Interviewer: Which surface of the target, acyl carrier protein, does this 74-residue minibinder cover?

The target sequence is: MTQGPEQTITDTIRELITRRGDTPPEITHESKIGPDLDLDSLELAELSAALEDELGSDPYSQGIIPATVGELVAFYA

The starting binder is: NNISEEELLETFRKKKREMVSELKRMEAERRRNAGDDEVDEKYQRLKREIQEFMSEFYELLEEAARARRARERR

In silico complex, binder last:
């Protein structure tokens, strides 16, 4: 794979937003996972599971709640 | 009484894996049975169960995060 964790994270978030019928907004490191992306609890569970599958771990399963996409990406640094 | 954080995280991981795996199976079944109301209703019920589970878990996670930040201020 040639993509890093950031691309995996943003691709997964876009898929979740598209699945619910919305157009994904631009996603930046300042994007707030709740207020800006409006991910509900189902979408967060799917994100958590997808990141565990593809990247080997996820912050939610370790009791860490990233506020922004940048914080989520930093978990994998 | 004070064992909840580690058991909560472990319980979350197990239930998350089970529920998301089942959701994926239901999505595949829905694709194979497009227009089947019974399959769609089971899918929607599973989604609601996951949403309720995650809502309860987030409340507990927020409490744990606040406690963790308080310990770091020492």

Designer: Two binder helices lie across a mostly helical patch that mixes acidic side chains with alanines, serines and leucines. All structures and binding outcomes here are computed, not measured. Each variant is compared with the parent, the best design so far.

Interviewer: What does p.Lys16Ile + p.Glu27Ile + p.Arg68Glu do?

Designer: Predicted binding is reduced, and no reliable pose emerges. In the parent's first helix, Lys16 forms salt bridges with target Glu52 and Asp58 and hydrogen bonds with target Ser48 and Ser61. Isoleucine can do neither, a plausible cause, although the bridge from binder Glu27 to target Arg19 also goes.

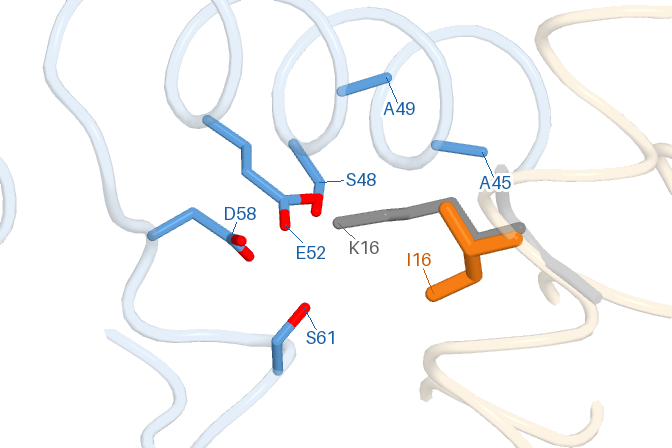
The p.Lys16Ile replacement is overlaid on the parent's pose, old side chain gray and new orange, with target residues including Glu52 and Asp58 blue. In every panel, a dashed line is a polar contact in that particular model; the text goes by what most predictions agree on, which may be fewer bonds.

Interviewer: And p.Arg17Glu?

Designer: The predicted effect is negative. Binder Arg17 pairs with target Glu52, so reversing its charge probably turns attraction into repulsion. The binder's placement becomes uncertain.

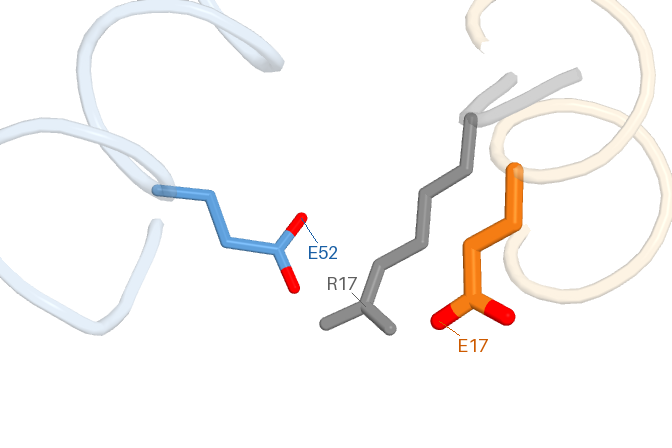
The p.Arg17Glu replacement appears beside target Glu52.

Interviewer: How about p.Lys16Met + p.Glu27Lys + p.Lys47Glu + p.Arg68Thr?

Designer: These reduce predicted binding and leave the complex unresolved. Methionine approaches the length of binder Lys16 but lacks its charge, and binder Lys47, which rests on target Leu42, changes too. No single replacement can be blamed.

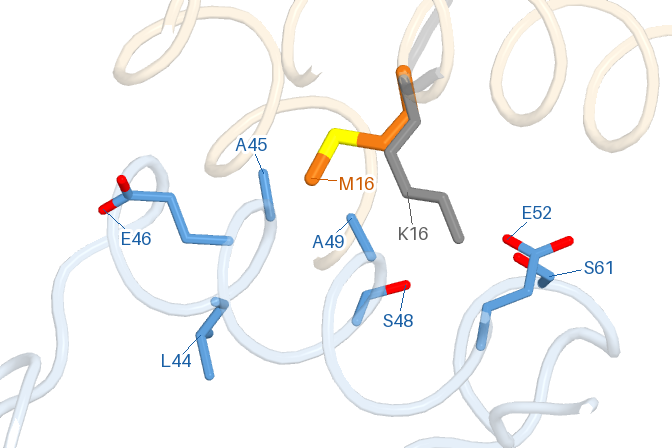
Overlaid on the parent's pose, p.Lys16Met lies near target Ser48, Glu52 and Ser61.

Interviewer: What comes of p.Lys24Arg + p.Glu27Met + p.Gln51Glu?

Designer: Predicted binding is reduced, with no dependable arrangement. Gln51, on the binder's second helix, hydrogen-bonds to target Asp40 and, through backbone, to target Ser41. Glutamate might repel that aspartate, though the other replacements could contribute.

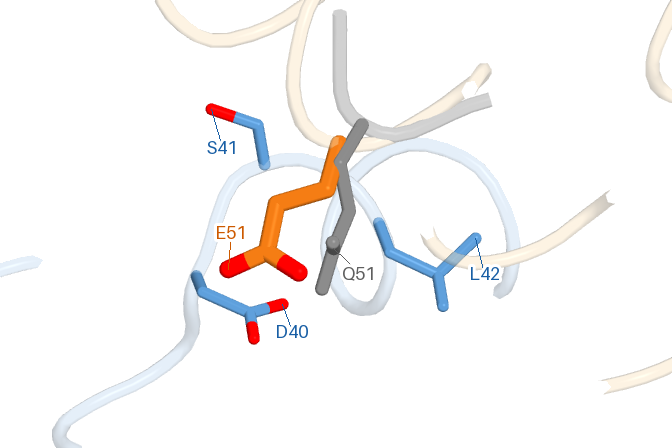
Target Asp40, Ser41 and Leu42 are drawn around p.Gln51Glu.

Interviewer: What about p.Leu9Trp?

Designer: Its predicted effect is negative. Leu9, early in the binder's first helix, lies against target loop residue Gln62. The bulky indole may not fit there, and the pose becomes doubtful.

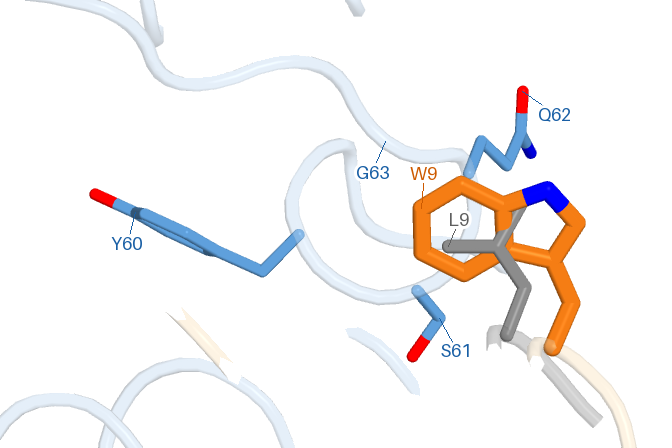
The p.Leu9Trp replacement is shown with target Tyr60 through Gly63.

Interviewer: And p.Phe12Leu?

Designer: It reduces predicted binding. The ring of binder Phe12 rests on target Ser61, whereas leucine yields no clear docking. Being hydrophobic seems insufficient here without the ring's breadth.

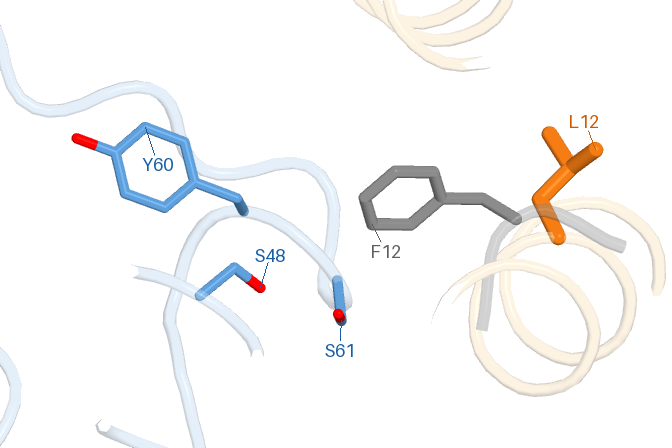
Target Ser48, Tyr60 and Ser61 accompany p.Phe12Leu.

Interviewer: How does p.Lys16Arg fare?

Designer: Predicted binding is essentially unchanged, so the parent keeps lysine. Arginine preserves the same salt bridges and hydrogen bonds while also touching target Ala45. That suggests the position needs a positive hydrogen-bond donor, which either residue supplies.

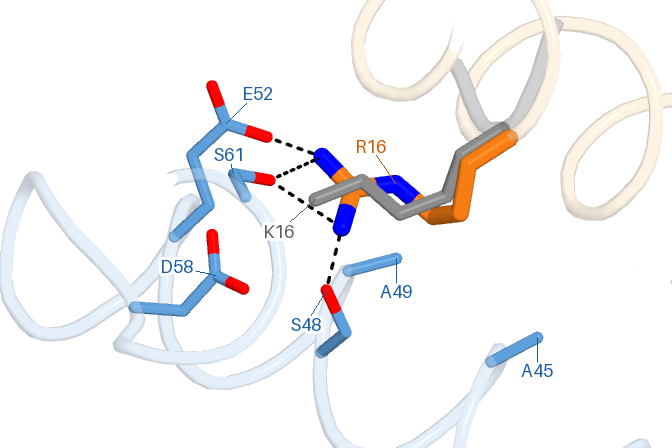
The p.Lys16Arg replacement sits among target Ser48, Glu52, Asp58 and Ser61.

Interviewer: And p.Arg68Ser?

Designer: The predicted effect is neutral, and the parent stays. Neither side chain, late in the binder's second helix, makes lasting contact with the target.

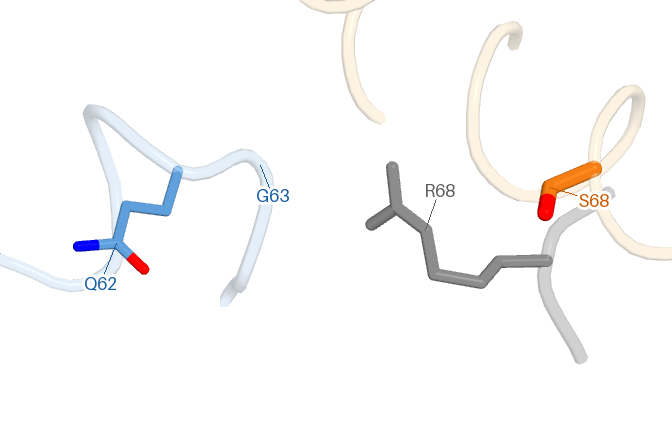
The p.Arg68Ser replacement is drawn with target Gln62 and Gly63.

Interviewer: What does p.Val20Trp do?

Designer: Predicted binding is reduced. Binder Val20 nestles against target Ala45 and Ala49, whose small side chains let the helices approach closely. Tryptophan probably wedges them apart, and no convincing pose remains.

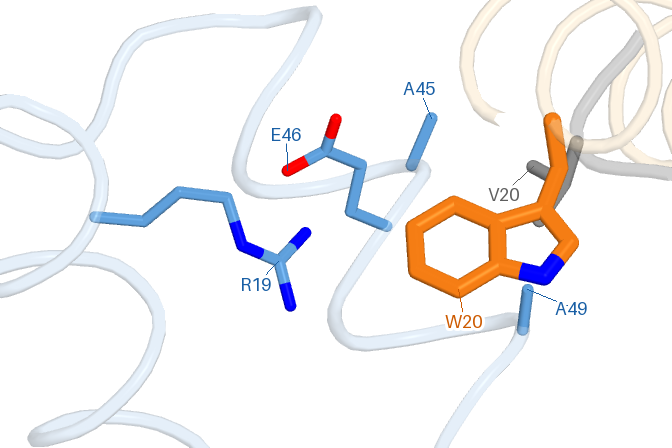
Target Arg19, Ala45, Glu46 and Ala49 appear around p.Val20Trp.

Interviewer: And p.Phe12Leu + p.Leu23Ala + p.Leu61Arg?

Designer: The predicted effect is negative, and the docking is unclear. The replacement of binder Phe12 is already unfavorable alone. Trimming binder Leu23 beside target Glu46, or putting a charge against target Gly63, may add to that.

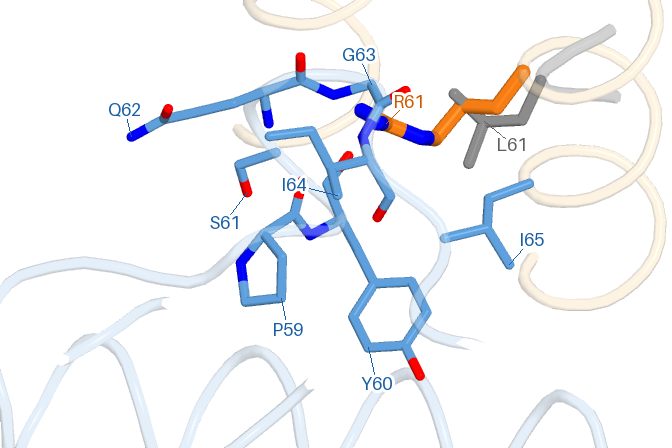
Overlaid on the parent's pose, p.Leu61Arg appears with target Pro59 through Ile65.

Interviewer: What about p.Lys24His + p.Gln51Ser + p.Leu61Ile + p.Arg68Gln?

Designer: Predicted binding is improved, and this becomes the parent. Binder Ser51 gives up glutamine's hydrogen bonds, while binder Ser55 gains one to target Ser41, perhaps because the shorter neighbor makes room. Binder His24 grazes target Glu46 instead of Asp53, binder Ile61 still meets target Gly63, and binder Gln68 has no stable partner. The credit belongs to the set.

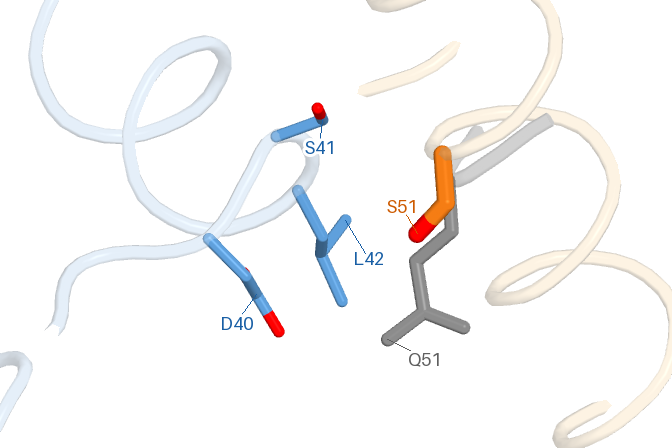
The p.Gln51Ser replacement is shown with target Asp40, Ser41 and Leu42.

Interviewer: How does p.Ile50Phe fare?

Designer: Predicted binding is sharply reduced. Binder Ile50 sits against target Leu42, and with phenylalanine the binder finds no trustworthy position. The longer, rigid ring presumably disrupts a close aliphatic fit.

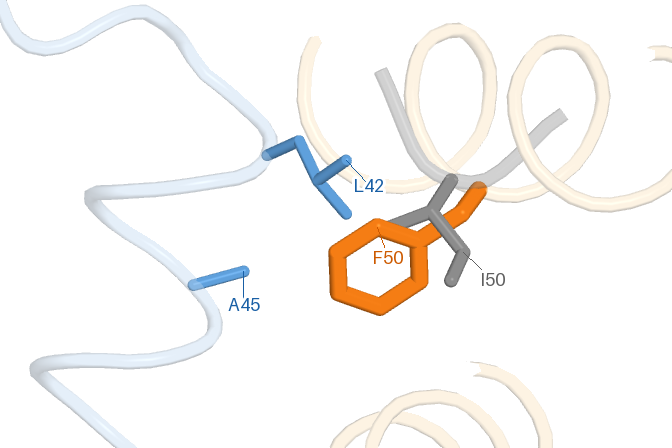
Target Leu42 and Ala45 appear beside p.Ile50Phe.

Interviewer: And p.Glu18Ala + p.Met54Phe + p.Phe57Glu?

Designer: Together they have a negative predicted effect, leaving the pose uncertain. Of these binder residues, only Met54 consistently touches the target, at Ser41 and Ala45. Exchanging binder Phe57 for a charge could disturb nearby hydrophobic packing, but the contacts do not identify the cause.

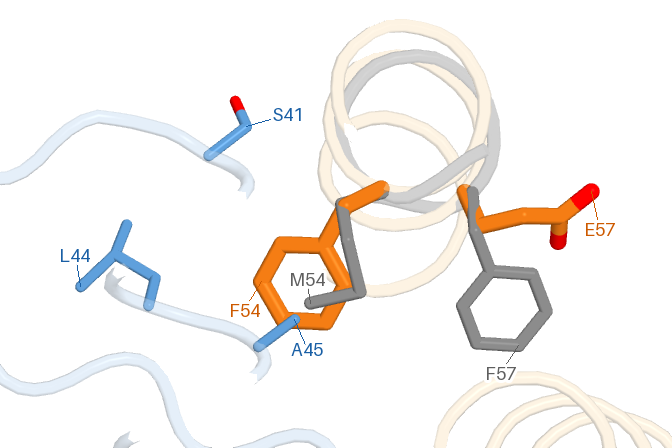
The replacements p.Met54Phe + p.Phe57Glu appear with target Ser41, Leu44 and Ala45.

Interviewer: What comes of p.Ser55Asp?

Designer: The predicted effect is positive, so aspartate is carried forward. Both residues hydrogen-bond to target Ser41, and a charged carboxylate is plausibly the stronger acceptor.

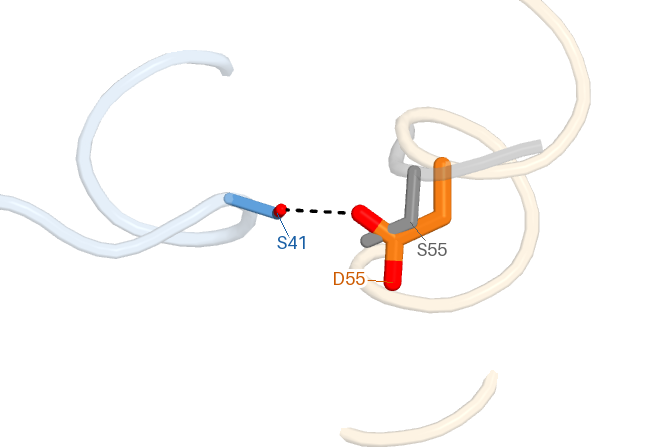
The p.Ser55Asp replacement is drawn beside target Ser41.

Interviewer: And p.Leu9Val + p.Phe12Ile + p.Leu23Phe + p.Tyr58Glu?

Designer: Predicted binding is greatly reduced, with no credible complex. The binder side chains facing target Gln62 and Ser61 shrink, the one facing target Glu46 grows, and a charge replaces the ring against target Ile65. Several packing contacts probably suffer together.

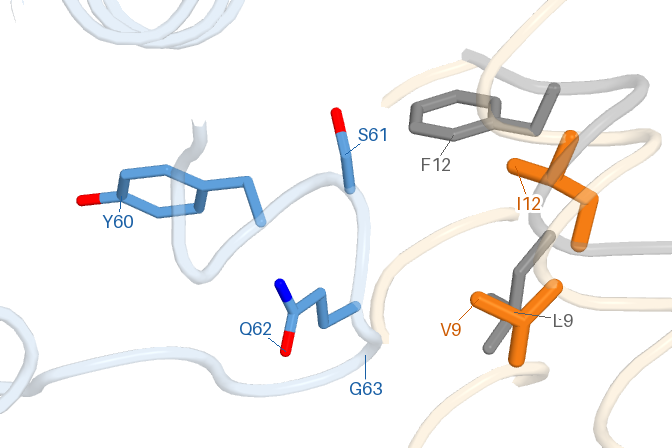
Target Tyr60 through Gly63 accompany p.Leu9Val + p.Phe12Ile.

Interviewer: What does p.Lys47Leu do?

Designer: The predicted effect is strongly negative. Binder Lys47 leans on target Leu42, which might seem a good partner for leucine, yet no secure pose results. Lysine's reach or charge may matter, but that contact alone does not explain the loss.

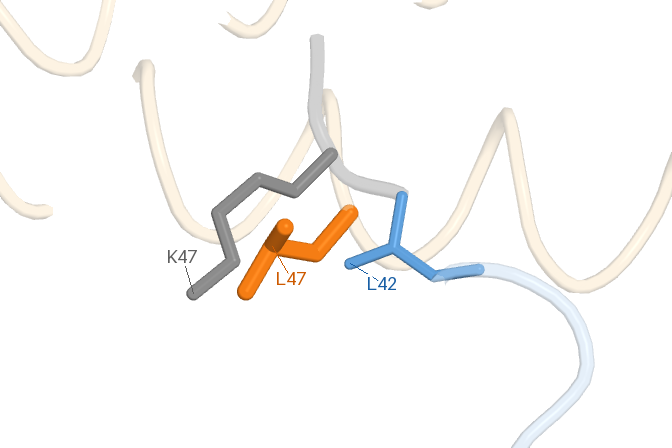
The p.Lys47Leu replacement appears beside target Leu42.

Interviewer: How about p.Arg17Gln + p.Met26Leu + p.Met54Phe?

Designer: Predicted binding is improved, and all three enter the parent. Binder Phe54 keeps methionine's contacts and adds target Leu44 and Tyr60. Binder Gln17 trades salt bridges with target Glu52 and Asp53 for a hydrogen bond to the latter, lying against target Ala49 and Glu52. Binder Leu26 stays off the interface. Elsewhere, binder Lys16 gains contact with target Ala49, and binder Glu62 with target Ile65. Broader hydrophobic packing may explain the gain, but the same phenylalanine appears in an earlier losing set, so its companions matter.

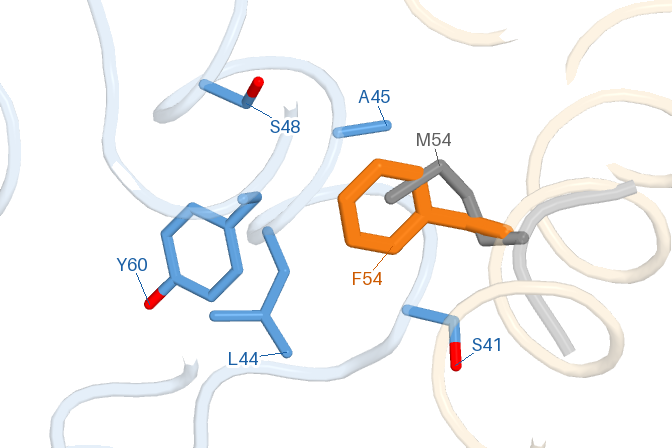
Target Ser41, Leu44, Ala45, Ser48 and Tyr60 surround p.Met54Phe.

Interviewer: And p.Tyr58Ile?

Designer: It has a positive predicted effect and is kept. Binder Tyr58 touches target Leu44, Tyr60 and Ile65, whereas isoleucine retains only Ile65. With binder Phe54 already covering the other two, a compact neighbor may relieve crowding.

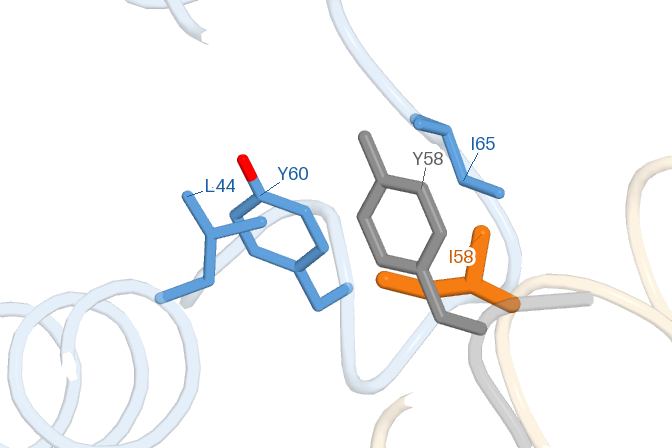
The p.Tyr58Ile replacement is shown with target Leu44, Tyr60 and Ile65.

Interviewer: Which design comes out best overall?

Designer: That variant, whose predicted binding is greatly improved over the start, with a confidently modelled interface. It carries p.Arg17Gln + p.Lys24His + p.Met26Leu + p.Gln51Ser + p.Met54Phe + p.Ser55Asp + p.Tyr58Ile + p.Leu61Ile + p.Arg68Gln.

Its sequence is: NNISEEELLETFRKKKQEMVSELHRLEAERRRNAGDDEVDEKYQRLKREISEFFDEFIELIEEAARAQRARERR

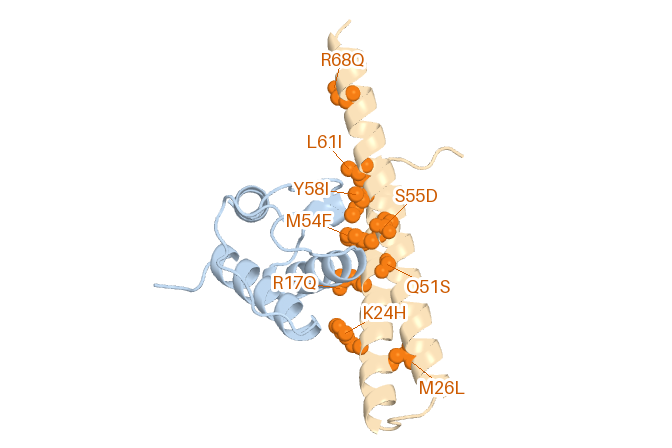
The whole complex shows the target in pale blue and the binder in pale orange, with side chains that differ from the start as orange spheres.

Interviewer: So what does this target want from a binder?

Designer: On the binder's first helix, the predictions favor lysine or arginine at 16, reaching target Glu52, Asp58, Ser48 and Ser61. Around it they favor leucine at 9, phenylalanine at 12, a hydrogen-bond donor such as glutamine at 17, and a small valine at 20 over the target's alanines.

On the second helix, they favor Lys47 and Ile50 against target Leu42, and an aspartate at binder position 55 for target Ser41. Binder Phe54, Phe57, Ile58 and Ile61 then form a hydrophobic face over target Leu44, Tyr60, Gly63 and Ile65.

They disfavor large rings at binder positions 9, 20 and 50, leucine at 12 or 47, glutamate at 17 and, judging only from combined replacements, an uncharged residue at 16. Even on this acidic target, a carboxylate is best judged by its immediate partner: it is favored facing target Ser41 and disfavored facing target Glu52.